# Minibinder mutations against deoxyribonucleoside 5-monophosphate phosphatase

The target was deoxyribonucleoside 5-monophosphate phosphatase from Enterobacteriaceae.

Target sequence: MTWISTFTGRHFNYTAPSVDDVDIHDIAHHLSLINRFCGATHWPYSVAQHSIGASYLVPPEFAFEALMHDAHEAYVSDMMSPLKLLLPDYQRVENNVEVIVRLRYGLPLKTIYGHPRFCNTDF

Starting binder sequence: SLEDKIEELMKEYLNAEDLSPEERRELARKMYELFAKAFVEAFKSKKKGKKKKFFSHDAFEAIFTFLYKIFKPR

Predicted starting complex, target first:
Amino acid sequence: MTWISTFTGRHFNYTAPSVDDVDIHDIAHHLSLINRFCGATHWPYSVAQHSIGASYLVPPEFAFEALMHDAHEAYVSDMMSPLKLLLPDYQRVENNVEVIVRLRYGLPLKTIYGHPRFCNTDF
Amino acid sequence: SLEDKIEELMKEYLNAEDLSPEERRELARKMYELFAKAFVEAFKSKKKGKKKKFFSHDAFEAIFTFLYKIFKPR
């Protein structure tokens, strides 16, 4: 079995992902329940919260890309970089899912203003 | 509090089905400004070792969806 049922009841297939299987309501719901840093925080800190914050910290013309920069994590979760380095097969699947999600929403295939840098933005 | 004001505006937007496009844009602008203030305040508190919770996951789901609608290109 290489697919999952999403919150809205869609099927998302990891070996053959389709832009037609991506839904914003699934993304918003899933990201609100996926916590960053493997939960190593004193309070819940979701990918949704991070994405909202990132959208406020960039120039307005990049707000949509910032909001959506981790949207693919709705399907693959938020895995910390040291662990990803040990798991090239996961990283390959994550990259494919990220491409499909970015195509679905018309996003550049490479991030402007540092996709992983939003959490380190100076104020 | 800023969190209470944000929650009230978000409920108003989510329950309003007769808003014109201009009214939606104005409400979104108000909410965006309050969210920016709230996020800055929370970040400063976290940096100083103090901890502050904003919203439930339901609230972040709704805020994410709202900002998607506002920021999405045509």

All structures and outcomes below were computed by structure prediction, and none was tested experimentally.

## 1. F43E, F60I, T65L and K72I

In the binder's third helix, F60 lay against target Q49 and I52, while T65 grazed target H25 and A28. Binder K72, in the following loop, touched target F64, and F43, in the second helix, had no lasting partner. Predicted affinity rose, and this mutant became the working design.

I60 contacted target S32, A48 and Q49, and L65 settled against I24, H25 and A28. I72 retained target F64, while E43 stayed out of contact. Leucine probably covered its largely nonpolar patch better than threonine, although no mutation was tested alone.

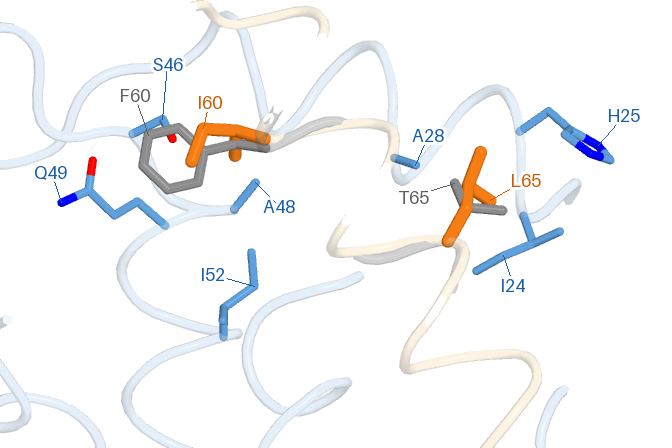
F60I and T65L near target I24, H25, A28, A48 and Q49, with old side chains in gray, new ones in orange and target residues in blue. Only one of the repeated predictions is pictured each time, with dashes for its possible hydrogen bonds; only those that persist from model to model count as bonds in the text.

## 2. H57Y and Y68V

Both positions were in the third helix, where H57 touched target S32 and L33, and Y68 reached target I24, F64, M68 and Y105. The modelled interface improved, and both mutations were kept.

Y57 met target L33 and P44, and V68 retained only I24. Binder F35, A36 and F71 gained target G53, Y56 and L67, respectively, while P73 lost target F64. Removing bulk at 68 may have let the helices settle differently.

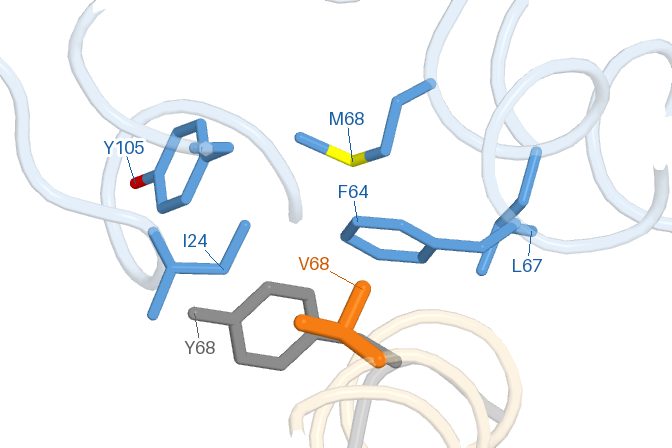
Y68V beside target I24, F64, M68 and Y105.

## 3. Y32M, F39Y, I60V and L67F

In the second helix, Y32 hydrogen-bonded to target S55 and rested on Y56, and F39 touched target F123. In the third, I60 contacted target A48, Q49 and I52, and L67 met target I52 and L67. The mutant was predicted to bind much more weakly.

M32 lost the hydrogen bond, Y39 moved to target Y45, and V60 exchanged target I52 for S32. F67 kept the same partners, but its ring may have crowded them.

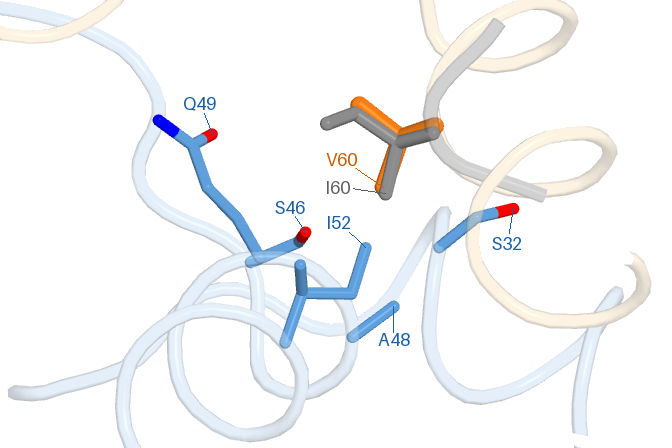
I60V beside target S32, A48, Q49 and I52.

## 4. K51L and L67W

Binder K51, in the loop between the second and third helices, touched target W43, and binder L67 sat against target I52 and L67. Predicted affinity fell sharply.

L51 found no stable contact. W67 kept both partners, but the binder shifted, and Y32 lost its hydrogen bond to target S55. The indole was probably too large for a space that fitted leucine.

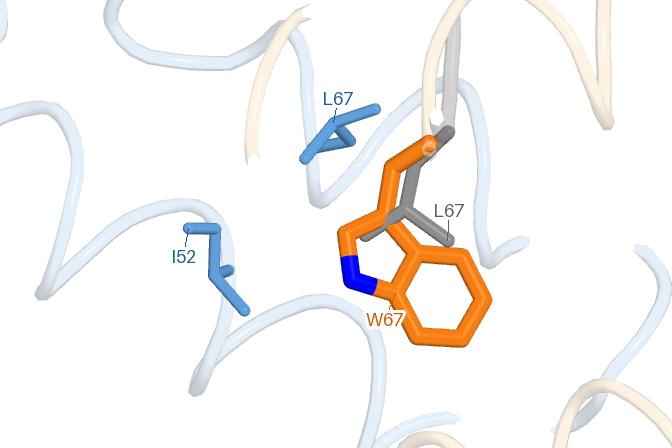
L67W beside target I52 and L67.

## 5. Y32S and F54Q

Binder Y32 engaged target S55 and Y56, while F54, in the loop before the third helix, leaned on target Q49. This mutant was expected to be a far weaker binder.

S32 still hydrogen-bonded to target S55 and touched Y56, but Q54 had no steady partner. Binder F35 and F39 lost target G53 and F123. The hydrogen bond apparently could not compensate for removing both aromatic rings.

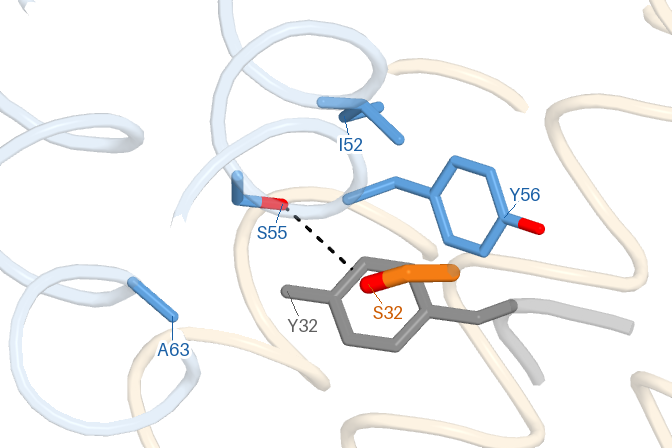
Y32S beside target I52, S55 and Y56.

## 6. K46V and F64L

Binder K46, in the second helix, brushed target W43. Binder F64, in the third, filled a pocket formed by target I27, A28, L31, A48, S51, I52, L67 and M68. The modelled interface deteriorated markedly.

V46 picked up target T41 and Y45, but L64 reached only A28, A48, I52 and L67. Leucine, though hydrophobic, probably left part of the pocket empty.

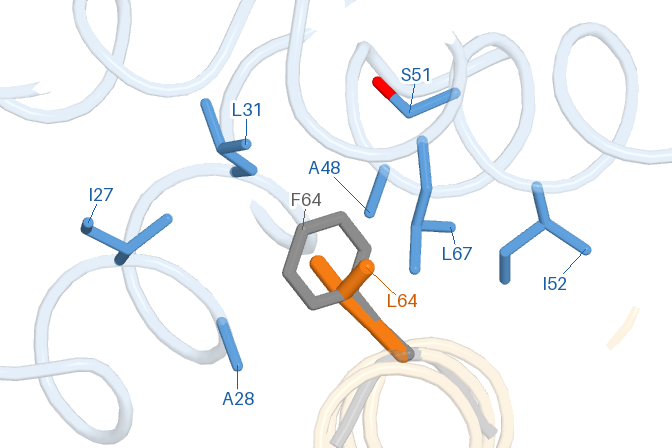
F64L among target I27, A28, L31, A48, S51, I52 and L67.

## 7. F54T, I63F, F64K and F71V

Binder F54 touched target Q49, I63 touched target I52, and F64 occupied the pocket. F71, at the end of the third helix, covered target A63, F64 and L67. Predicted affinity dropped steeply.

The complex could not be modelled reliably. Burying a charged lysine in the nonpolar pocket was a likely cause, though the other mutations may have contributed.

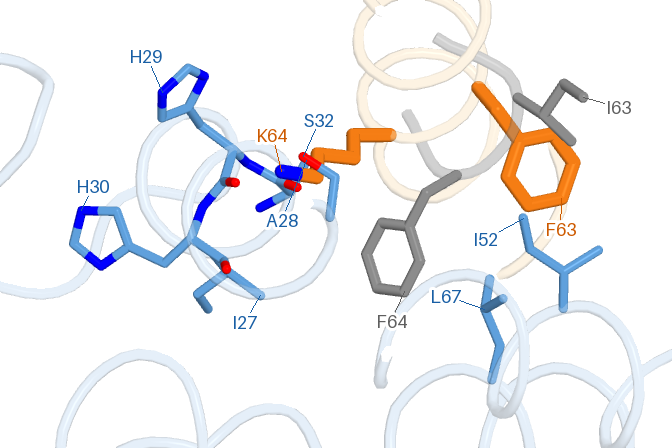
F64K and I63F, laid onto the earlier design's pose, near target I27, A28, I52 and L67.

## 8. F35H and F54I

Binder F35, in the second helix, lay across target Q49, I52 and G53, and F54 also touched Q49. The mutant was predicted to bind far more weakly.

H35 contacted target Y56 instead, while I54 only skimmed W43 and P44. Neither covered Q49, suggesting that the phenyl rings had helped seat the binder on that target helix.

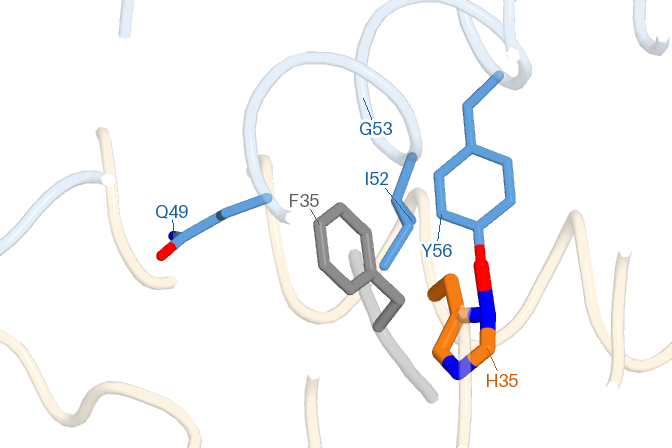
F35H beside target Q49, I52, G53 and Y56.

## 9. Y32L and E61K

Binder Y32 touched target S55 and Y56, with a hydrogen bond to S55. E61, in the third helix, contacted target A28 and H29 and hydrogen-bonded to H29. The mutant was expected to be a stronger binder and became the working design.

L32 gave up its hydrogen bond but added target I52, while K61 preserved the glutamate's interactions despite the reversed charge. Binder Y57 exchanged target P44 for S32. Hydrophobic contact with I52 may have helped, although the charge change could also have mattered.

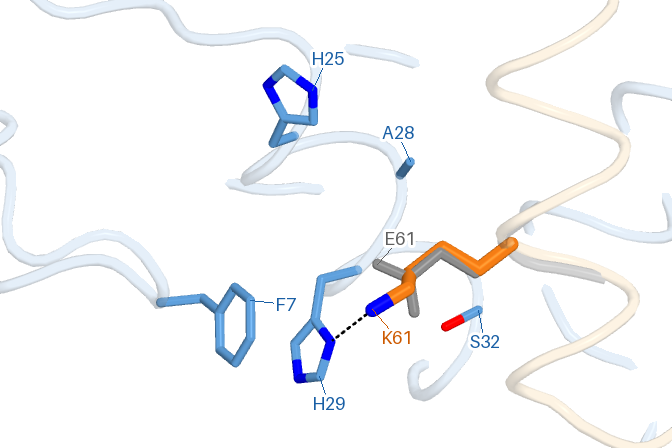
E61K beside target H25, A28, H29 and S32.

## 10. L32Q and F71H

Binder L32 rested on target I52, S55 and Y56, and F71 on target A63, F64 and L67. The modelled interface deteriorated severely.

Q32 retained only target Y56, and H71 only target F64. These more polar side chains seemed poorly matched to the largely hydrophobic surfaces.

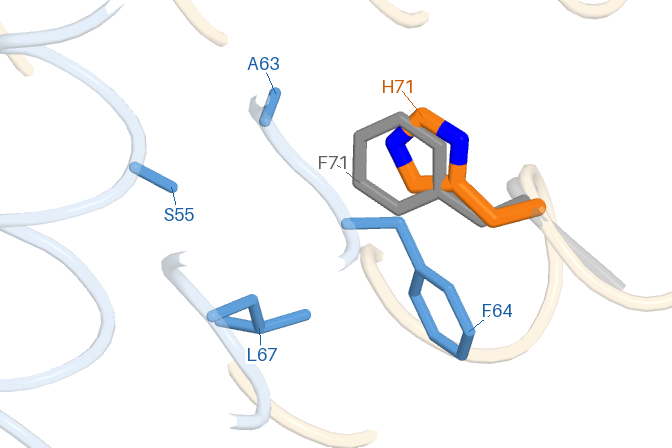
F71H beside target A63, F64 and L67.

## 11. E33S and I63V

Binder E33, in the second helix, grazed target Y56, and I63, in the third, lay against target I52. Predicted affinity fell.

Both partners were unchanged, so the contacts did not explain the decline. The shorter valine may have fitted less snugly against I52.

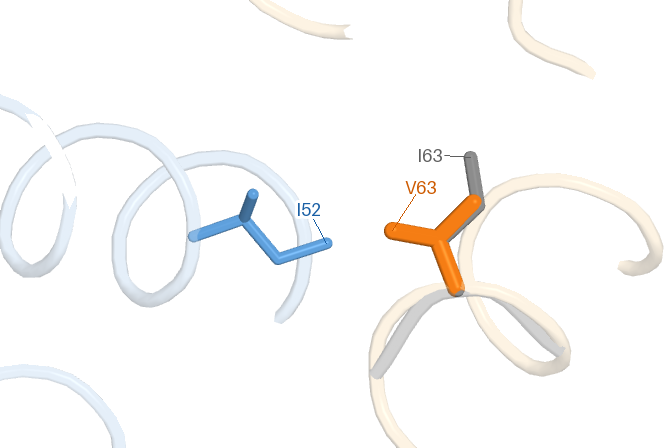
I63V beside target I52.

## 12. E33D and I72V

Binder E33 lightly touched target Y56, while I72 contacted target F64 and Y105. Predicted affinity was essentially unchanged, and neither mutation was kept.

D33 still grazed Y56, and V72 kept target F64 but lost Y105. Both positions appeared peripheral enough to tolerate shortening.

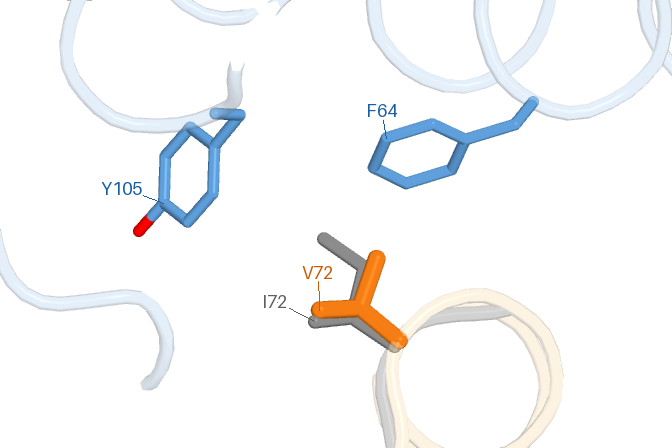
I72V beside target F64 and Y105.

## 13. K46E, F54T, Y57M and F64L

Binder K46 touched target W43, F54 touched target Q49, Y57 met target S32 and L33, and F64 filled the pocket. This mutant was expected to be a much weaker binder.

No dependable binding position emerged. F64L had also appeared in mutant 6, again implicating an underfilled pocket, but two other aromatic residues were removed with it here.

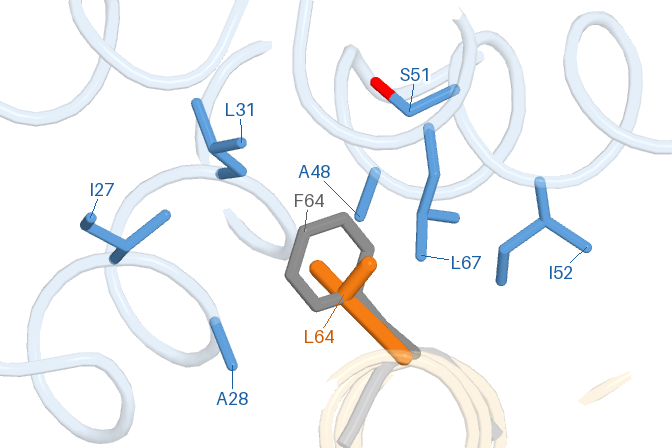
F64L among target I27, L31, S51, I52 and L67.

## 14. F54W and I60F

Binder F54 and I60 both contacted target Q49, and I60 also touched A48. The mutant was predicted to bind much more weakly.

W54 held no lasting contact, and F60, restoring the starting residue, met target Q49 and I52. Binder F35 lost target Q49, and binder F64 lost target I52. The added bulk may have displaced these neighbors.

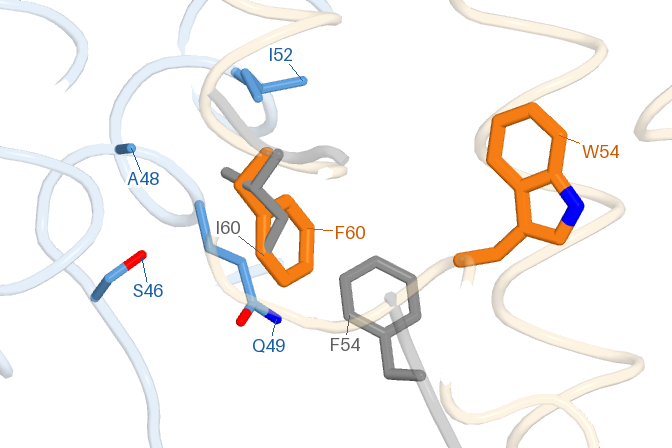
I60F and F54W near target A48, Q49 and I52.

## 15. F64D and V68H

Binder F64 occupied the pocket, and V68, one helical turn later, touched target I24. Predicted affinity fell drastically.

The binder's placement was too uncertain to assign contacts. Aspartate would be costly to bury among nonpolar residues and too short to fill the pocket.

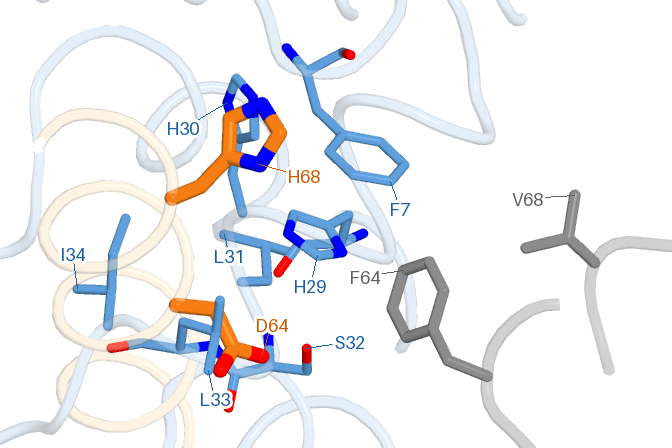
F64D and V68H, laid onto the earlier design's pose, near target H29, L31, S32 and L33.

## 16. F71L and I72K

Binder F71 covered target A63, F64 and L67, and I72 touched target F64 and Y105. The modelled interface was about as good as before, and the working design stood.

L71 kept target A63 and F64. K72 retained target F64 but approached the like-charged R104, while binder P73 regained target F64. Position 71 apparently did not require a ring, although opposing effects could have canceled.

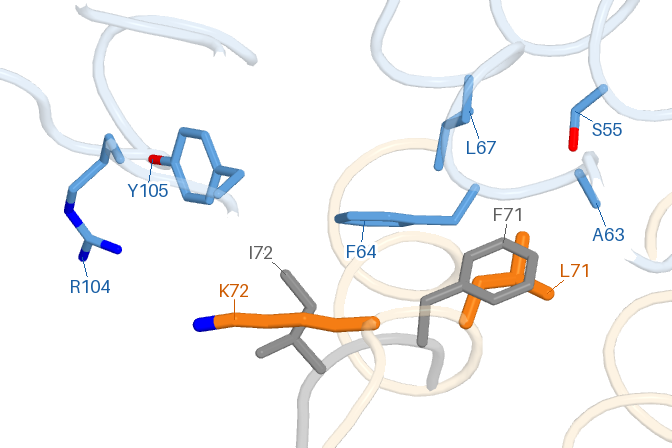
F71L and I72K near target A63, F64, L67, R104 and Y105.

## 17. R25Q and L67Y

Binder R25, in the second helix, had no regular partner, whereas L67 contacted target I52 and L67. The mutant was expected to be a far weaker binder.

It yielded no reliable complex. Since R25 lay outside the interface, tyrosine was the likelier cause, consistent with the large declines in the mutants carrying F67 and W67.

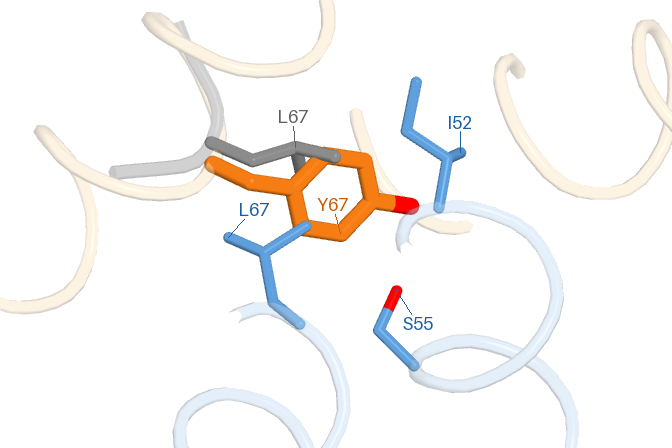
L67Y beside target I52, S55 and L67.

## 18. F39E and F71M

Binder F39 touched target F123, and F71 lay on target A63, F64 and L67. The mutant was predicted to bind more tightly, and both mutations were adopted.

E39 hydrogen-bonded to target Q49, and M71 retained target A63 and F64. Binder P73 gained target F64, while binder F64 lost target M68. Because L71 had made similar contacts without a net gain, the new hydrogen bond was a plausible, though unisolated, source of the improvement.

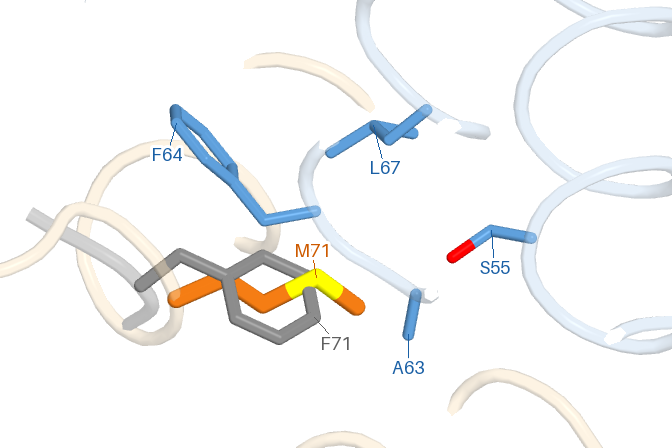
F71M beside target A63, F64 and L67.

## The final design and what the predictions favored

Mutant 18 was the best design overall, with a confidently modelled interface and a predicted affinity far above that of the starting binder. It carried Y32L, F39E, F43E, H57Y, F60I, E61K, T65L, Y68V, F71M and K72I.

Final binder sequence: SLEDKIEELMKEYLNAEDLSPEERRELARKMLELFAKAEVEAEKSKKKGKKKKFFSYDAIKAIFLFLVKIMIPR

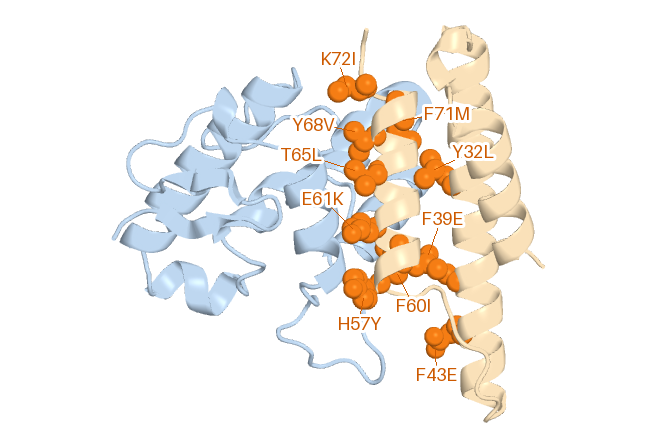
The final complex, with the target in pale blue, the binder in pale orange and side chains that differ from the start as orange spheres.

The predictions favored a closely fitted hydrophobic core along the binder's third helix. Phenylalanine at 64 filled the pocket lined by target I27, A28, L31, S51, I52 and L67. Around it, the preferred binder residues were aliphatic: I60 against target A48 and Q49, I63 and L67 against target I52, and L65 and V68 against target I24. Binder position 71 accepted phenylalanine, leucine or methionine over target A63 and F64.

Beside this core, the predictions favored binder L32 against target I52, S55 and Y56, phenylalanines at 35 and 54 against target Q49, and Y57 against target S32 and L33. Binder E39 and K61 supplied hydrogen bonds to target Q49 and H29, while positions 33 and 72 tolerated some variation.

Most mutations were tested only in combination, so their individual effects remained inferences. With that limit, the predictions argued against smaller or charged residues at binder position 64, aromatic rings at 60 or 67, replacement of F54, and serine, glutamine or histidine in place of the hydrophobic contacts at 32, 35 and 71.